# Shaping a nanobody against a NIPSNAP protein

Oily side chains gain from being buried, while charged ones resist losing their water unless a partner replaces it. This site on a NIPSNAP domain-containing protein from Actinomycetes poses both problems, with methionines, leucines and phenylalanines lying among acidic residues.

Target sequence: MNVYLPGEGPGQKKRAGPVQEGGTLSSYMLAQLQLKYGFANLARYEAAMATVRELFESQGITLVAGTVTQVGPLYEAFNLWEIEDQGHLERALRSMMLGDPRALEAMGELDATVEHEQTRFLGSLAFAGSPNTA

Starting nanobody: QVQLVETGGGLVQPGGSLRLSCTASGYTSIFFEMNWVRQAPGKGLEWLSGISWTGDTTYYVDSVKGRFTISRDNAKNTLYLQMNSLQPDDTAVYFCARGVMYEDELILDYWGQGTQVTVSS

Numbering runs sequentially along each chain, without an antibody scheme, and CDR1 to CDR3 are the nanobody's binding loops. All structures and outcomes here come from computation, not from laboratory measurement.

## 1. What do Y27W and V100M do to the starting design?

The design comes out behind in the prediction. Originally, Y27 in CDR1 rests against target L110, D111, V114 and E117, and V100 in CDR3 meets target M97 and M107. The larger replacements may fit poorly, but there is no reliable pose to check.

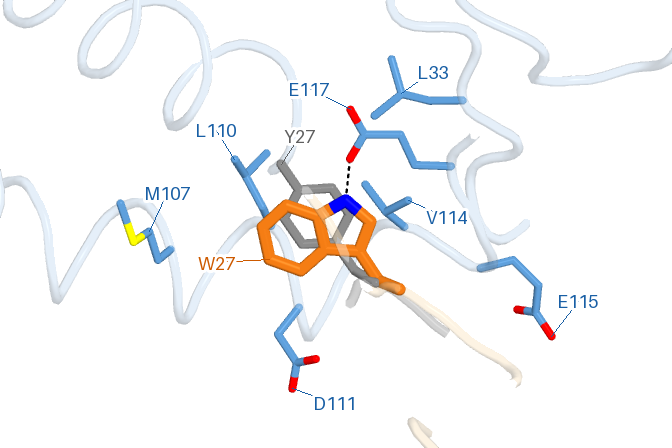
Y27W near target L110, D111, V114 and E117, with the old side chain gray, the new one orange and the target's residues blue. These views use one predicted model apiece and draw its polar contacts as dashes; a bond that most other predictions lack is treated as absent in the text.

## 2. How do D56L and M101Y fare?

This design is expected to be a stronger binder and becomes the current lead. In CDR2, D56 holds a negative charge near target E90, whereas leucine lies against target Q86 and E90, plausibly relieving repulsion. In CDR3, M101 only grazes target R94 and M97, while tyrosine settles against R94. Either swap could contribute.

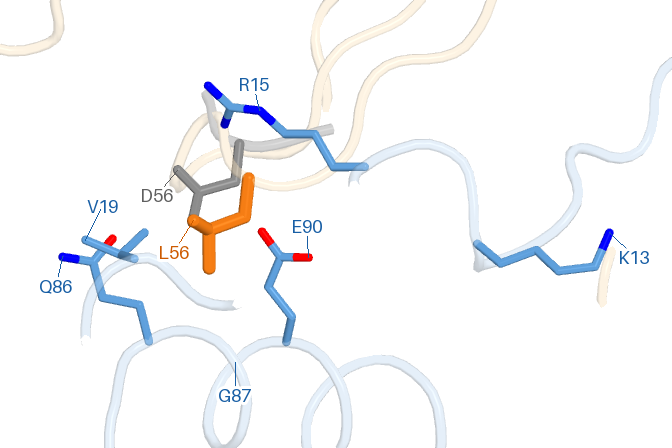
D56L beside target Q86, G87 and E90.

## 3. What follows from G26F and Y102S?

Binding is far less likely, by the model. In the current lead, G26 of CDR1 skims target E115 and H116, and Y102 of CDR3 covers target M97 and L104. The variant cannot be placed confidently, so crowding by phenylalanine and loss of the tyrosine ring are only possible causes.

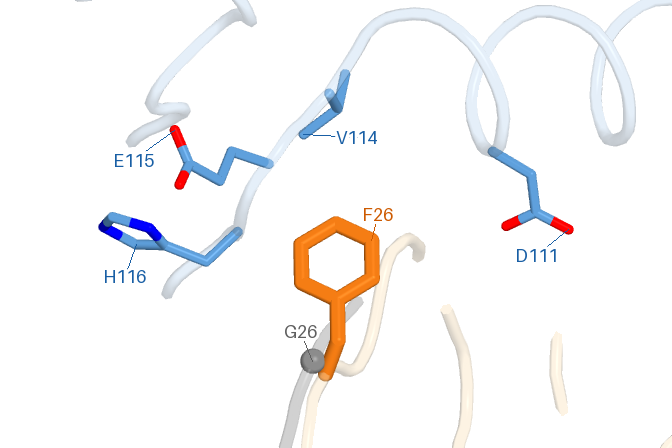
G26F near target E115 and H116.

## 4. Do Y27F and F31L change the outlook?

Yes, the prediction puts this design behind. In CDR1, phenylalanine lacks the hydroxyl of Y27, which hydrogen-bonds to target E117. Leucine offers less surface than F31, which nestles among target V52, L93, M107 and L110. Either loss could matter, though no dependable pose emerges.

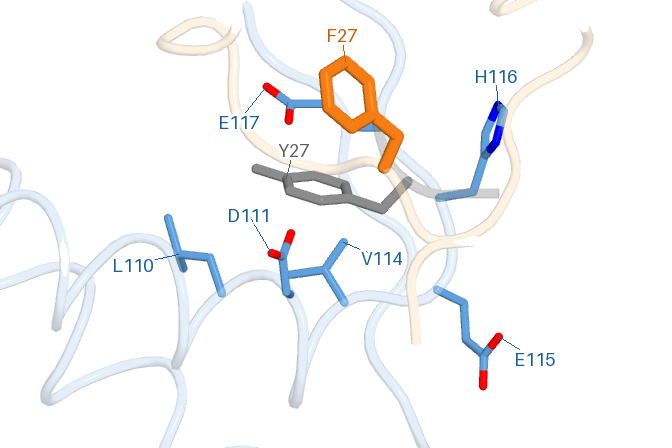
Y27F among target L110, V114, H116 and E117.

## 5. What happens with E105R and L108P?

A weaker binder is expected from these CDR3 swaps. Neither residue at 105 holds a lasting contact, and proline gives up the leucine's contact with target V3. The pose shifts, and binder I30 leaves target M29, F56 and L93, although neighboring residues gain contacts. Proline's constrained backbone may reshape the loop.

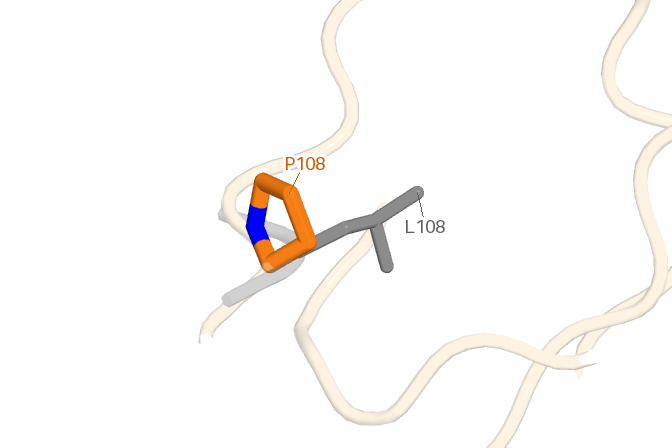
L108P, with the old binder laid onto the new pose and no target residue near enough to draw.

## 6. Where do S52H and Y59T leave the design?

It falls behind the current lead in the prediction. In CDR2, histidine keeps the serine's hydrogen bond to target E90, while threonine loses the tyrosine's faint touch on target R94. Binder V100 also parts from target M97. These small changes do not clearly explain the result.

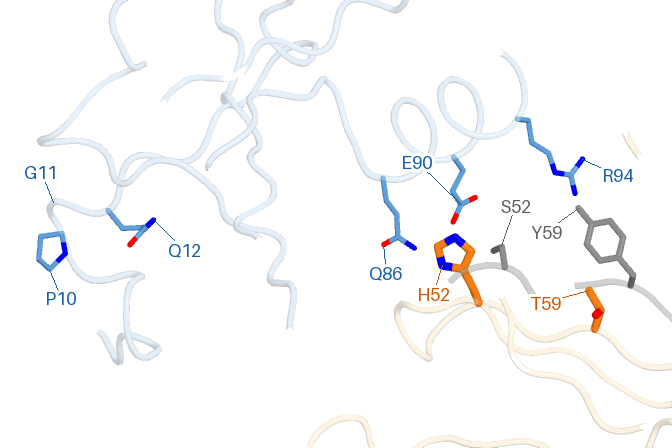
Y59T and S52H near target P10, E90 and R94.

## 7. What about S52K with D104S?

By the model, this design is less likely to bind. It takes a different pose, in which K52 hydrogen-bonds to the backbone of target D111 and V114, so no salt bridge replaces the serine's bond to target E90. In CDR3, D104 merely brushes target L98, and serine there finds no regular partner.

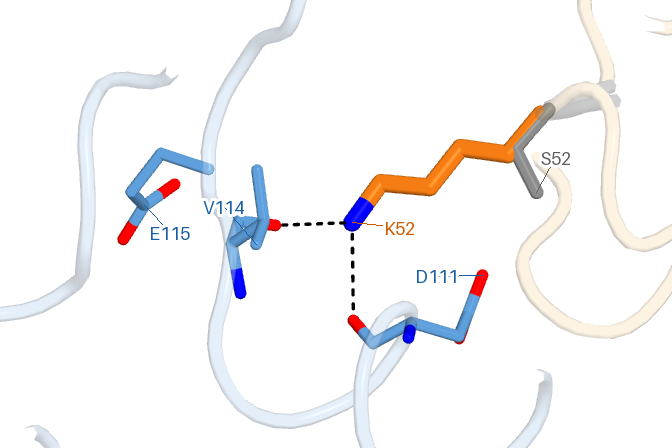
S52K near target D111, V114 and E115, with the old binder laid onto the new pose.

## 8. How do F32Y and Y101E compare with the current lead?

The design comes out far ahead in the prediction and takes over as the current lead, keeping L56. In CDR1, Y32 retains the ring's contact with target M107 and adds a hydrogen bond to target D111, chemistry that seems suited to the border between oily and acidic surface. Binder position 101 moves from target R94 to P10. Binder I30 and F31 also gain contacts with target T119 and F56, respectively. The two swaps' contributions cannot be separated.

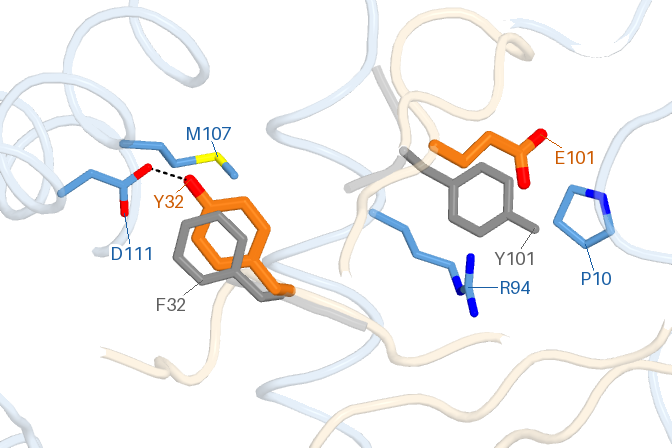
Y101E and F32Y with target P10, R94, M107 and D111.

## 9. What comes of G26D and L106F?

The result is expected to be a much weaker binder, with no trustworthy pose. Beforehand, G26 just reaches target E115 and H116, and L106 in CDR3 grazes target V3, Y4 and P10. Aspartate might repel E115 or strain a backbone shape that glycine allows, and phenylalanine might lack room.

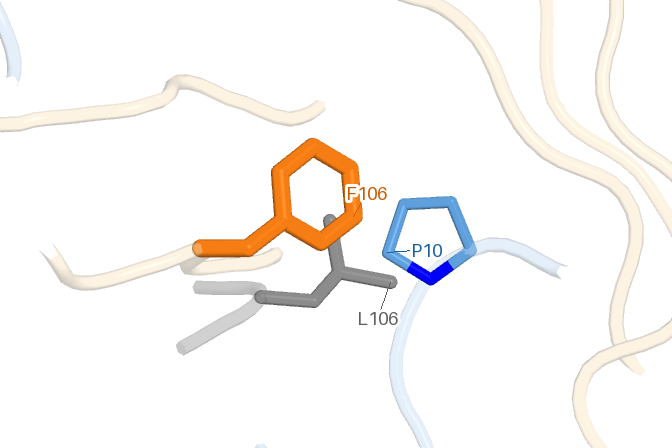
L106F near target P10, with the variant laid onto the earlier design's pose.

## 10. Do S29M and E105Q make a difference?

They leave the design far behind in the prediction, although their own contacts explain little. Position 29 in CDR1 still hardly meets target E117, and position 105 trades target Y4 for L5. The cost may be indirect: binder Y27 loses its backbone hydrogen bond with target E115, and binder Y102 and I107 lose packing against target D100 and N2, respectively.

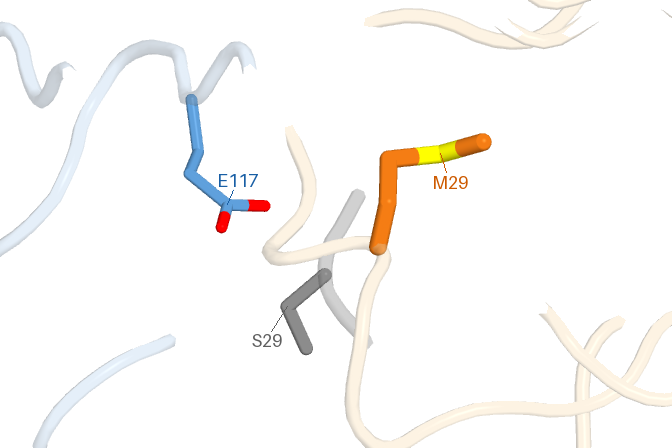
S29M beside target E117.

## 11. What is the effect of T57Y and L108V?

The model makes binding much less likely. In CDR2, T57 hydrogen-bonds to target E90, whereas tyrosine only leans on target V19 and E90. Valine loses the backbone hydrogen bond between L108 and target V3, and binder E103 loses its own with target M97. New hydrogen bonds elsewhere apparently do not compensate.

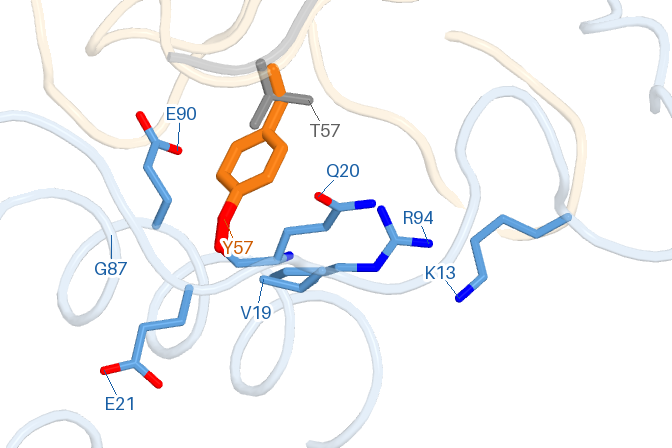
T57Y near target V19, E90 and R94.

## 12. How does a design with T58I and Y102F do?

It comes out about level in the prediction, so the current lead stays. In CDR2, isoleucine drops the threonine's contact with target K14. F102 loses the hydrogen bond to the backbone of target D100, but still lies against target M97, D100 and L104 and adds P101. The hydroxyl looks dispensable, though a new salt bridge from binder E101 to target R94 could mask a cost.

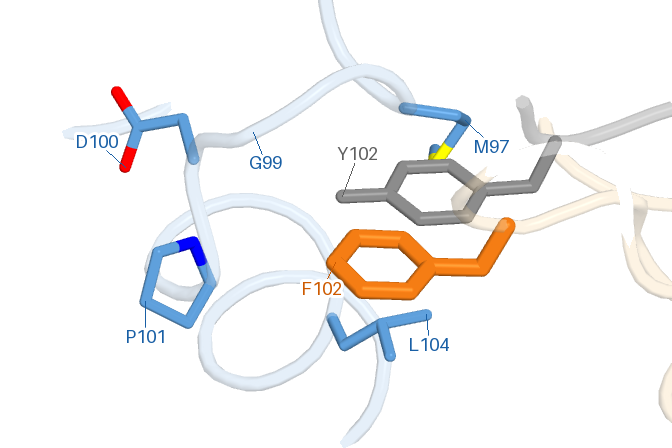
Y102F among target M97, D100, P101 and L104.

## 13. What if the swaps are T57N and Y102N?

Then the binder is expected to be weaker. N57 preserves the hydrogen bond to target E90, but N102 keeps only target L104, losing M97 and D100. Neighboring binder E103 also loses its backbone bond with target M97. A small polar side chain probably cannot cover this patch as a ring does.

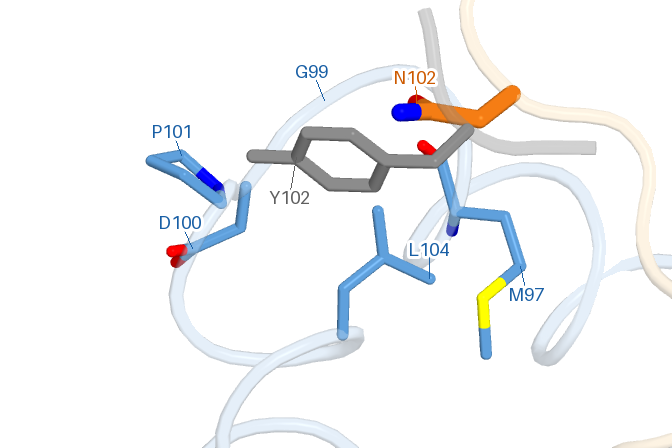
Y102N with target M97, D100 and L104.

## 14. Where do I30V and Y102F stand?

They leave binding about as likely, by the model, and neither is carried forward. The pose shifts, and position 30 in CDR1 exchanges target M29, F56 and T119 for L89 and L93. F102 again keeps the ring's contacts without the hydrogen bond, suggesting that the ring matters more.

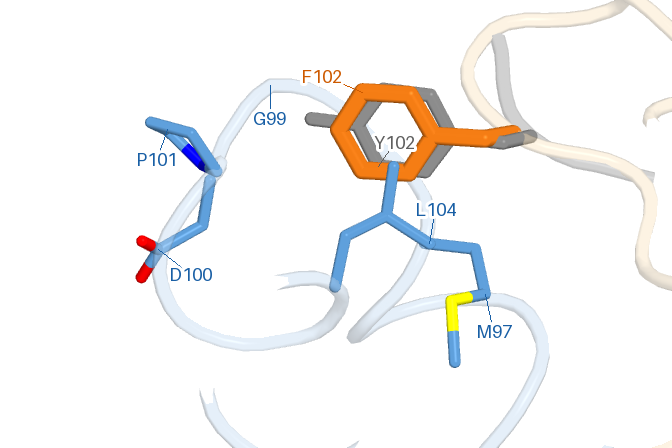
Y102F beside target M97, D100 and L104.

## 15. What do G26S and I30V do together?

This design trails far behind in the prediction and has no convincing pose. It alters both the glycine near target E115 and H116 and the isoleucine against target M29, F56 and T119. Since I30V is tolerated alongside Y102F, suspicion falls on G26S. Perhaps CDR1 needs glycine's backbone freedom here.

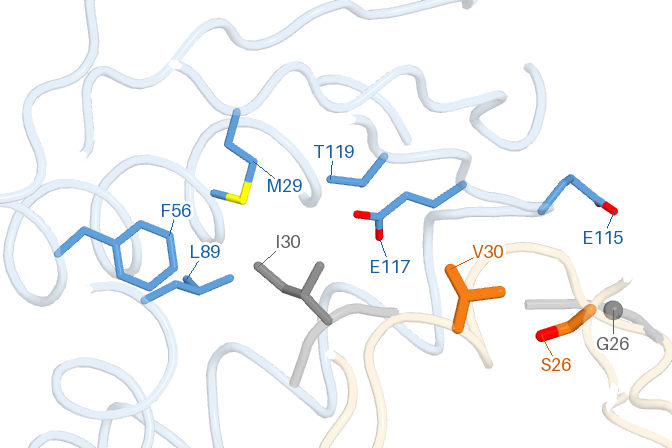
I30V and G26S near target M29, F56 and E115, with the variant laid onto the earlier design's pose.

## 16. How do L56H and E105Q turn out?

The design is expected to bind more weakly. H56 stays against target E90 but trades target Q86 for Q20 and G23, while Q105 keeps the glutamate's contact with target Y4. Histidine may suit this spot less than leucine, or the lost charge at 105 may matter. The contacts do not settle it.

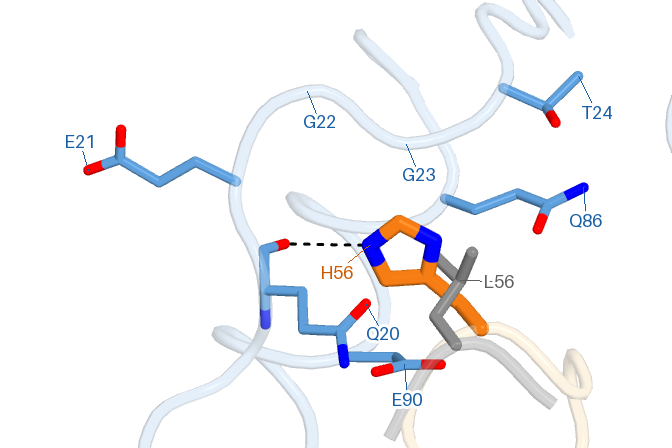
L56H near target Q20, G23, Q86 and E90.

## What does this target want from a binder?

The best overall is design 8, which differs from the start by F32Y, D56L and M101E. It comes out far ahead of the start in the prediction, with a moderately confident interface.

Final nanobody: QVQLVETGGGLVQPGGSLRLSCTASGYTSIFYEMNWVRQAPGKGLEWLSGISWTGLTTYYVDSVKGRFTISRDNAKNTLYLQMNSLQPDDTAVYFCARGVEYEDELILDYWGQGTQVTVSS

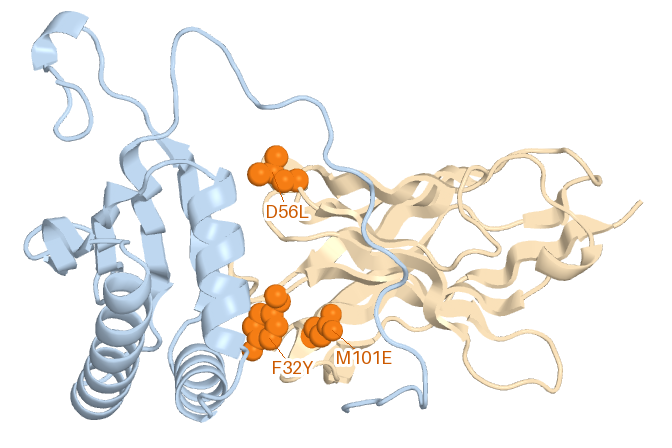
The whole final complex, with the target pale blue, the binder pale orange and side chains that differ from the start as orange spheres.

The predictions favor aromatic and nonpolar side chains over the target's oily surface: binder Y27 against L110 and V114, I30 against M29 and F56, F31 among V52, L93 and M107, and tyrosine or phenylalanine at 102 over M97 and L104.

At the target's acidic residues, they favor polar partners. Binder Y32 and R98 meet D111, and the small hydroxyl-bearing S52, T54 and T57 hydrogen-bond to E90, with uncharged L56 alongside. In CDR3, binder E103 and L108 pair their backbones with target M97 and V3.

Because the swaps come in pairs, individual blame is uncertain. Still, the predictions argue against an acid at binder position 56, bulk at 52 or 57, a small polar residue at 102, and replacing G26, E105 or L108.